A methionine sits at one end of a strip of valine, isoleucine and glycine residues on a helix of the CsbD-like domain-containing protein from Burkholderiales. That strip, bordered by lysines, is the site for a 74-residue helical minibinder. The structures and binding effects described here are all computed, and none has been measured.

Target sequence, possibly one domain of the protein: MNEDQVEGVGEKVKGKINEGVGKMTDDPAQEAKGDAQQIAGEARKEVGDAKEDVKDAAEDAADRADDAPAPAP

Starting binder: SSPEARRAAVEFLIEEVAEILKEAIRELRALGASDDSIDRVISKNMEFFLRKLKNFDPAVDTAEVKRRVMEKIN

Predicted structure:
Amino acid sequence: MNEDQVEGVGEKVKGKINEGVGKMTDDPAQEAKGDAQQIAGEARKEVGDAKEDVKDAAEDAADRADDAPAPAP
Amino acid sequence: SSPEARRAAVEFLIEEVAEILKEAIRELRALGASDDSIDRVISKNMEFFLRKLKNFDPAVDTAEVKRRVMEKIN
């Protein structure tokens, strides 16, 4: 878990709230802002997820290096 | 719009926001987020929501709305 994942979820929530409020108050500009915020939040979460995947792979490689003088297939 | 229509809109938004926050809580927990991180996301987005409601309906009791949303997400 990292800040990009958490911030991504938070921005997505804000976008959903903006969209809902915009629909209920008949404010298309507010609704469009909400849609953009949802997209940005999802993109930021995806960046956070990729960072975790890279960290996990680096940890796996380090563990394998500790176990053997030669890499296992 | 009428006071009845504004009150009905507030009722719908309470339900909608509660569902949005519950989904966010589930997602954050699945990511391994701490309770403190979850509370911060909820608090920031609750404050944002209440501010938008007050702009829409200045007569709204935002303390009551917050209580109702928090009750639904717990």
């Amino acid at each position: 878990m990292n800040e990009d994942q958490v911030e991504g979820v938070g921005e997505k929530v804000k976008g959903k709230i903006n969209e809902g409020v915009g629909k209920m108050t008949d404010d298309p500009a507010q609704e469009a802002k909400g849609d953009a915020q949802q997209i940005a939040g999802e993109a930021r979460k995806e960046v956070g997820d990729a960072k975790e995947d890279v960290k996990d792979a680096a940890e796996d490689a380090a563990d394998r290096a500790d176990d053997a003088p030669a890499p296992a297939p | 719009s009428s006071p009845e229509a504004r009150r009905a809109a507030v009722e719908f938004l309470i339900e909608e926001v509660a569902e949005i926050l519950k989904e966010a809580i589930r997602e954050l927990r699945a990511l391994g987020a701490s309770d403190d991180s979850i509370d911060r996301v909820i608090s920031k987005n609750m404050e944002f929501f209440l501010r938008k409601l007050k702009n829409f309906d200045p007569a709204v009791d935002t303390a009551e709305v917050k209580r109702r949303v928090m009750e639904k997400i717990n």

The binder's first helix runs along the target from Met24 to Gln5, its second covers the stretch around the target's Ile17, and its third makes no steady contact. Each step makes a substitution in the binder and is compared with the running best, which changes only when predicted binding improves.

The first step, E15P, is predicted to boost binding and becomes the running best. Neither glutamate nor proline makes a lasting target contact at this first-helix position, and the binder's Asn45 stops touching the target's Ile17. Proline usually strains a helix, and the contacts do not explain the gain.

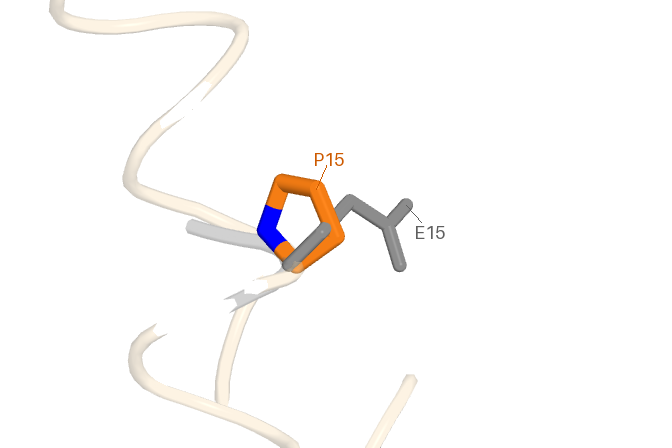
E15P has no target residue near enough to draw; close-ups show the old side chain in gray, the new one in orange and target residues in blue. These views use one predicted model apiece and draw its polar contacts as dashes; a bond that most other predictions lack is treated as absent in the text.

F48W is predicted to diminish binding sharply. Phe48, on the binder's second helix, rests against the target's Lys14, Ile17 and Asn18, but with tryptophan the binder cannot be placed reliably. The larger double ring may not fit there.

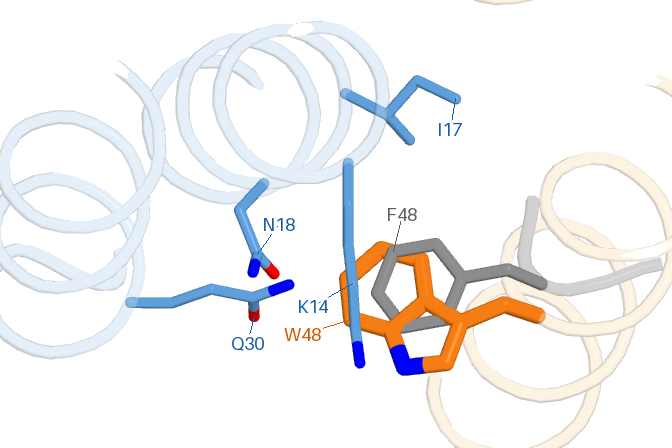
F48W with the target's Lys14, Ile17, Asn18 and Gln30.

With N45I, predicted binding diminishes. The second helix's Asn45 touches the target's Val13 and hydrogen-bonds to the backbone of its Lys14. Isoleucine's side chain cannot make that bond, which may be why the binder docks differently, with Ile45 against the target's Glu46 and Val47.

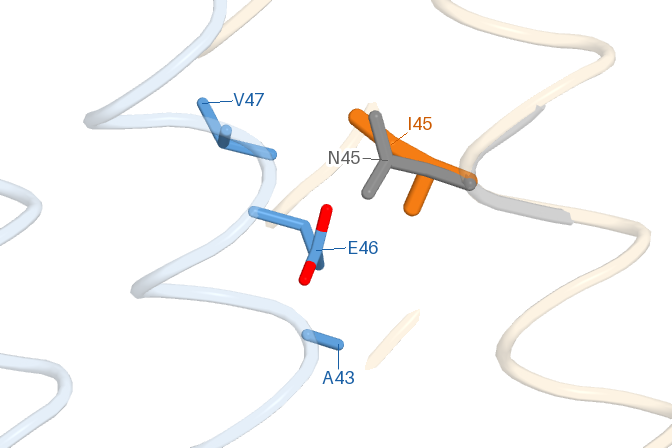
N45I with the target's Ala43, Glu46 and Val47, the old binder laid onto the new pose.

L28Y leaves predicted binding about the same. Leu28, on the first helix, lies against the target's Val6 and Val9. With tyrosine the binder adopts another pose, in which the new residue hydrogen-bonds to the backbone of the target's Val47 and meets its Ala50 and Lys51. The rearrangement brings no clear advantage, so leucine stays.

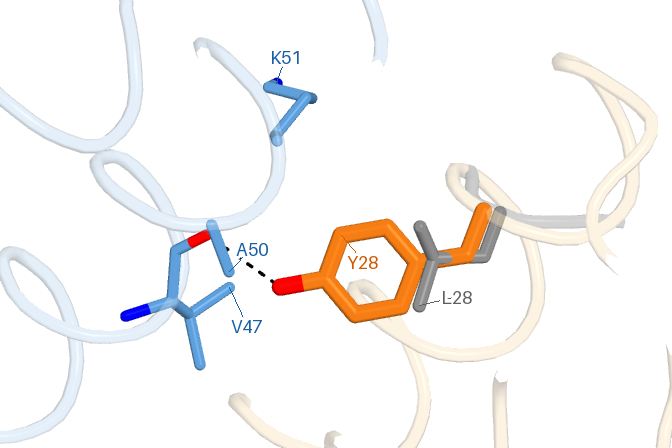
L28Y with the target's Val47, Ala50 and Lys51, the old binder overlaid on the new pose.

The charge reversal E27K is predicted to diminish binding greatly. The first helix's Glu27 touches the target's Val9 and forms a salt bridge with its Lys12, although the target's like-charged Glu42 is also close. The lysine variant has no dependable pose, plausibly because attraction to Lys12 turns into repulsion.

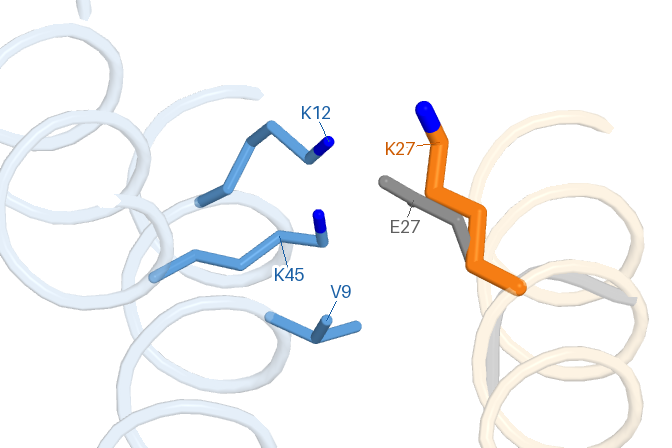
E27K with the target's Val9, Lys12 and Lys45, the variant laid onto the earlier pose.

Predicted binding holds steady with L53I. Neither isomer keeps in touch with the target from this second-helix position, so moving the side chain's branch seems to matter little.

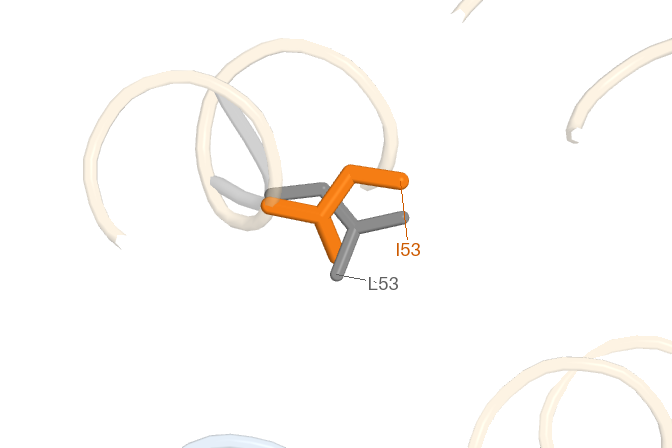
L53I, with no target residue close enough to show.

L13M is predicted to diminish binding. Leu13 on the first helix meets the target's Gly20, Val21 and Met24, whereas methionine misses Val21. The binder's Phe49 also loses Val21, and Met24 trades the binder's Phe12 for Leu53 and Phe56. Branched leucine probably fills this patch better than a slender, flexible chain does.

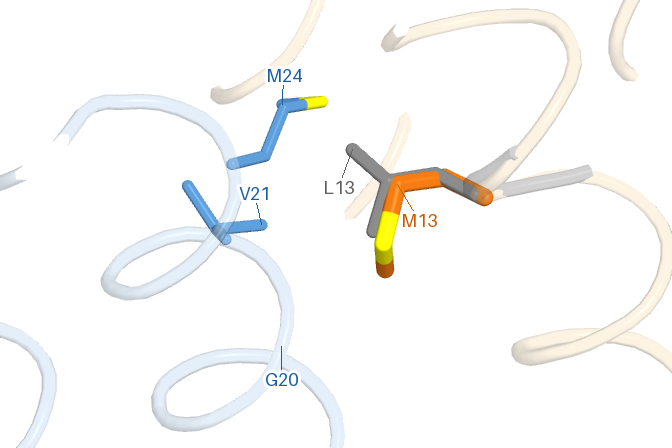
L13M beside the target's Gly20, Val21 and Met24.

For A24Y, the prediction is greatly diminished binding. The first helix's Ala24 only grazes the target's Val9 and Val13, and the variant finds no convincing placement. Light contact need not mean spare room: the helices probably lie too close here for an aromatic ring.

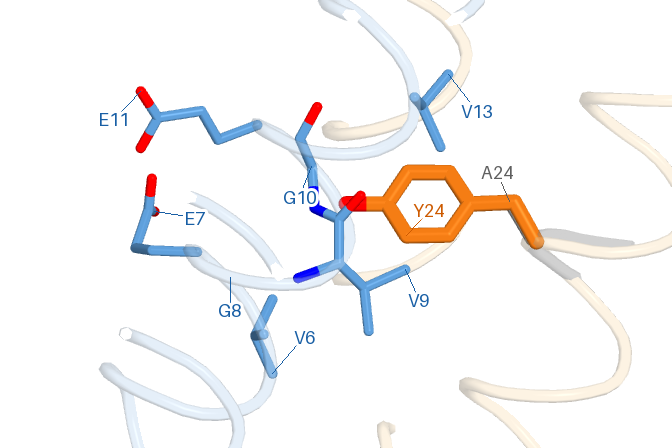
A24Y with target residues including Val6, Val9, Gly10 and Val13, the variant overlaid on the earlier pose.

K52N is predicted to boost binding and is carried forward, making the running best E15P+K52N. Going into this step, the second helix's Lys52 leans on the target's Val21 but lacks the hydrogen bond to the target's Gln30 that it made at the start. Asparagine makes that bond, and the binder's Asn45 regains the target's Ile17. A short, neutral amide may hold the polar contact more steadily than a long lysine.

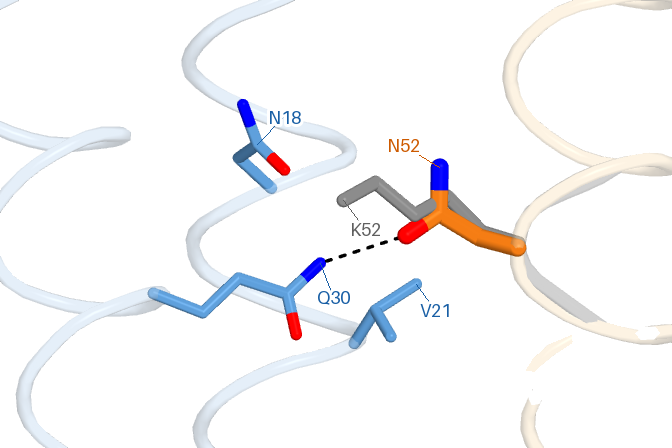
K52N with the target's Asn18, Val21 and Gln30.

A9K boosts predicted binding and joins the running best. The first helix's Ala9 already touches the target's Met24, and lysine keeps that contact while adding a hydrogen bond to the methionine's backbone. Carbonyls near the end of a helix often lack partners, which could explain the gain, even though the binder's Leu13 loses the target's Gly20.

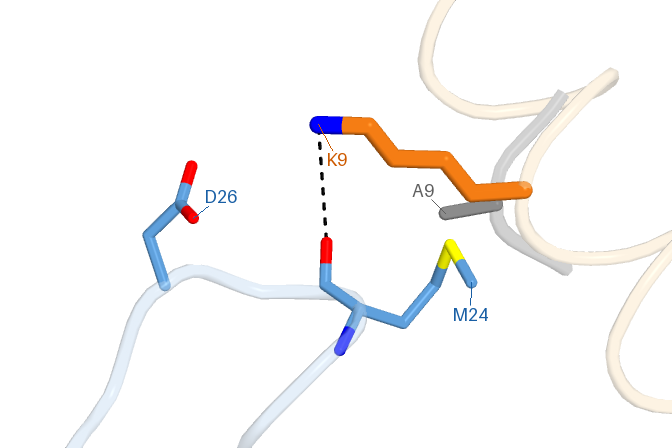
A9K with the target's Met24 and Asp26.

F48L makes little difference to predicted binding. Leucine keeps the target's Lys14 and Ile17 but lets go of Asn18, and the binder's Ile20 loses the target's Val13. Together with the tryptophan result, this suggests that position 48 tolerates a smaller hydrophobic side chain more readily than a larger one.

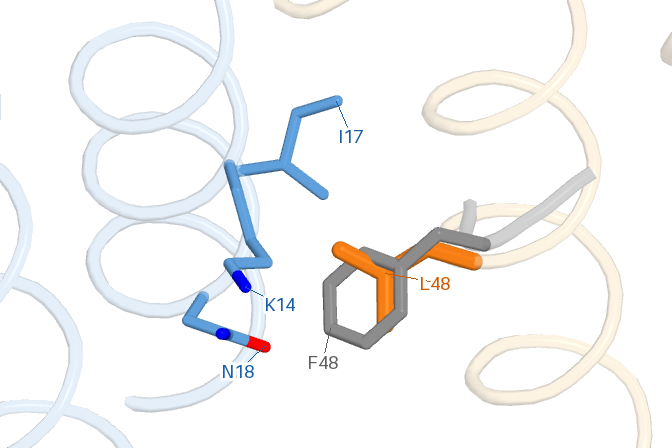
F48L beside the target's Lys14, Ile17 and Asn18.

After I25R, predicted binding is essentially unchanged. Neither residue engages the target steadily from this first-helix position, which may be why such a big change in chemistry is tolerated.

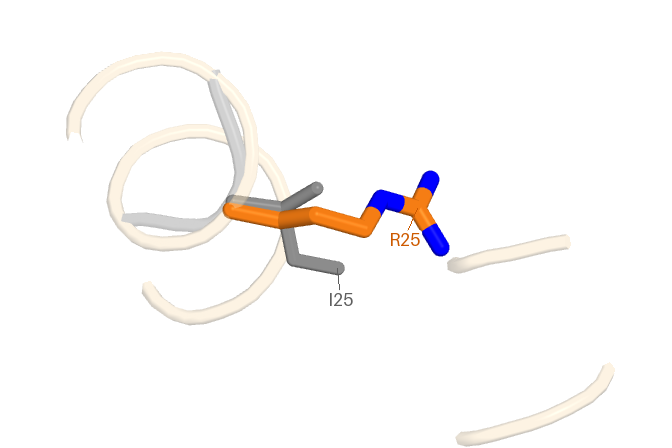
I25R, with no target residue within drawing distance.

E23Y is predicted to diminish binding by a wide margin. The first helix's Glu23, salt-bridged to the target's Lys16 at the start, only brushes it in the running best. Tyrosine lies against the target's Lys12, Val13 and Lys16 and hydrogen-bonds to Lys12, but the binder's Glu27 loses its salt bridge to that lysine. As with E27K, the bridge appears important, and the added contacts do not seem to replace it.

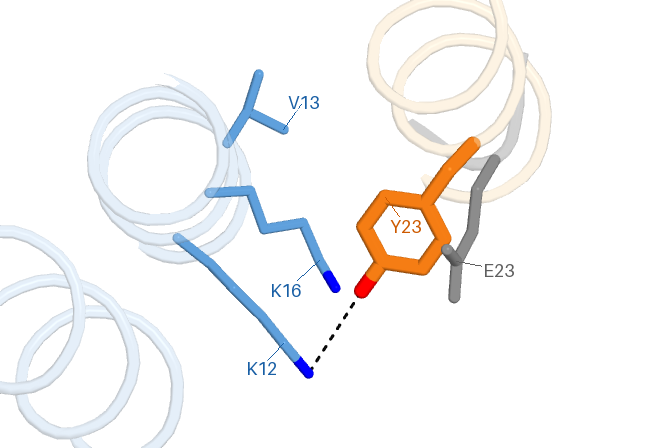
E23Y with the target's Lys12, Val13 and Lys16.

F49W diminishes predicted binding. The second helix's Phe49 spans the target's Ile17 and Val21, while tryptophan reaches only Ile17. The bigger ring apparently follows the hydrophobic strip less closely.

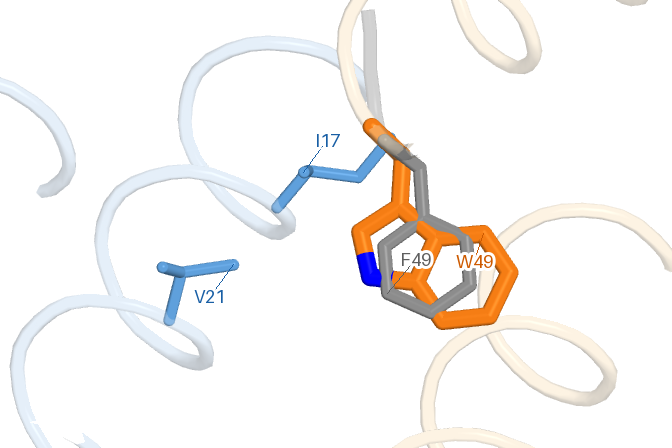
F49W next to the target's Ile17 and Val21.

F12R is predicted to leave binding much as it is. Arginine gives up the contact that the first helix's Phe12 makes with the target's Met24. Meanwhile the binder's Leu13, Val17 and Phe56 pick up the target's Gly20, Ile17 and Met24 respectively, which may compensate.

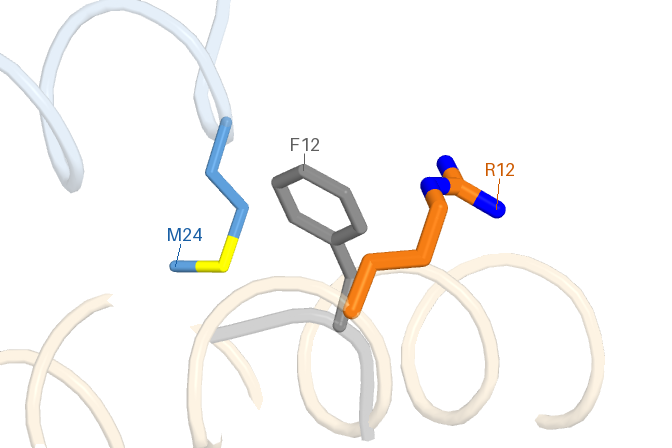
F12R with the target's Met24.

S37A has no appreciable effect on predicted binding. Removing the hydroxyl at this second-helix position neither breaks nor creates a persistent target contact.

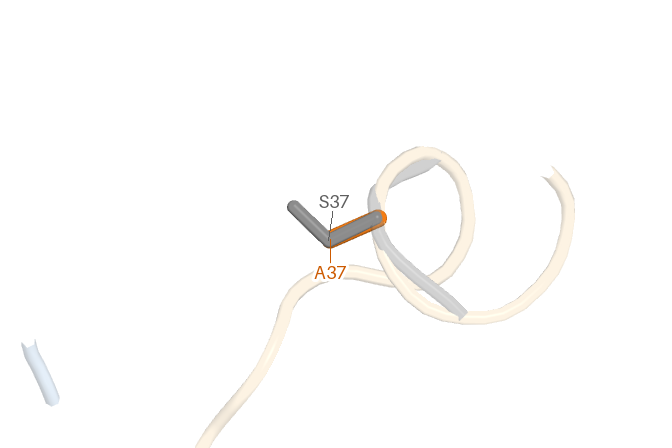
S37A, with no target residue near enough to appear.

With I20G, binding is predicted to diminish. The first helix's Ile20 presses against the target's Val13 and Lys16, while glycine merely skims Val13. The binder's Leu13, Val17 and Leu21 gain contacts with the target's Gly20, Ile17 and Val13 respectively, but these apparently cannot make up for the missing side chain. Glycine may also loosen the helix.

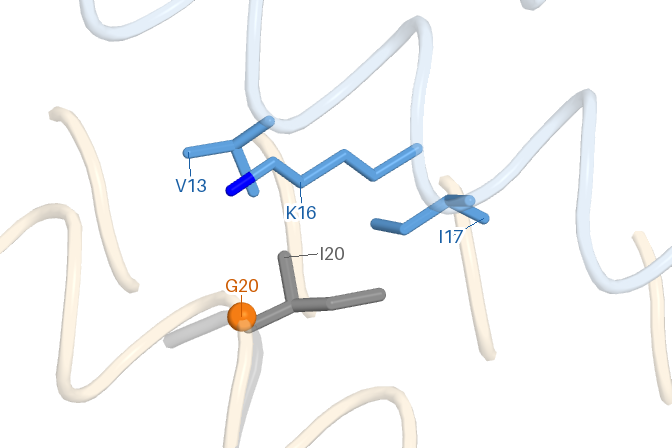
I20G with the target's Val13, Lys16 and Ile17.

E64D leaves predicted binding level. Both acidic residues stay out of steady target contact on the third helix. The binder's Glu27 gains a contact with the target's Lys45, to no evident benefit.

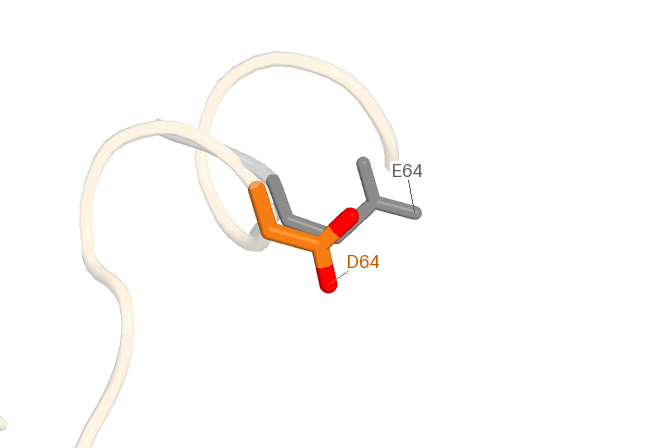
E64D, with no target residue close enough to draw.

The best design overall is A9K+E15P+K52N. It is predicted to bind far better than the starting binder, and its interface is modelled with confidence.

Final binder: SSPEARRAKVEFLIPEVAEILKEAIRELRALGASDDSIDRVISKNMEFFLRNLKNFDPAVDTAEVKRRVMEKIN

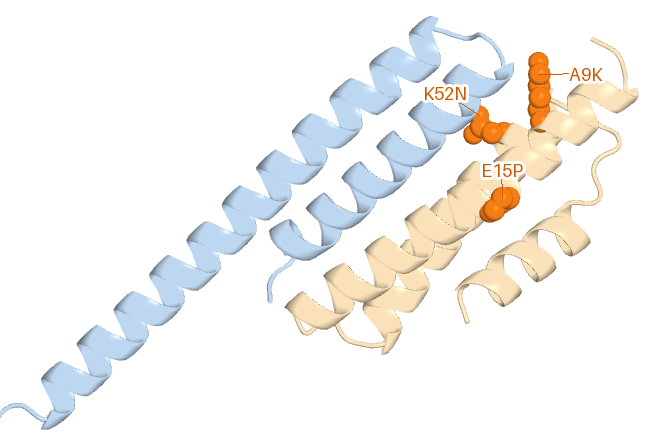
The final complex, with the target in pale blue, the binder in pale orange and the side chains of A9K+E15P+K52N as orange spheres.

Against this target, the predictions favor a hydrophobic face sized closely to the helical strip. On the binder's first helix, Leu13 covers the target's Val21 and Met24, Ile20 its Val13 and Lys16, and Leu28 its Val6 and Val9. On the second, Phe48 and Phe49 meet the target's Ile17, with leucine an acceptable alternative at 48. Polar groups complete the interface: an acid at binder position 27 for the target's Lys12, asparagine at 45 for the backbone of its Lys14, asparagine at 52 for its Gln30, and lysine at 9 for the backbone of its Met24. Proline at binder position 15 is also favored, for reasons that remain unclear.

In the binder, the predictions disfavor tryptophan at 48 or 49, tyrosine at 23 or 24, methionine at 13, glycine at 20, isoleucine at 45 and lysine at 27. Taken together, they favor preserving the close hydrophobic fit and the salt bridge to the target's Lys12, while adding hydrogen bonds around its Met24 and Gln30.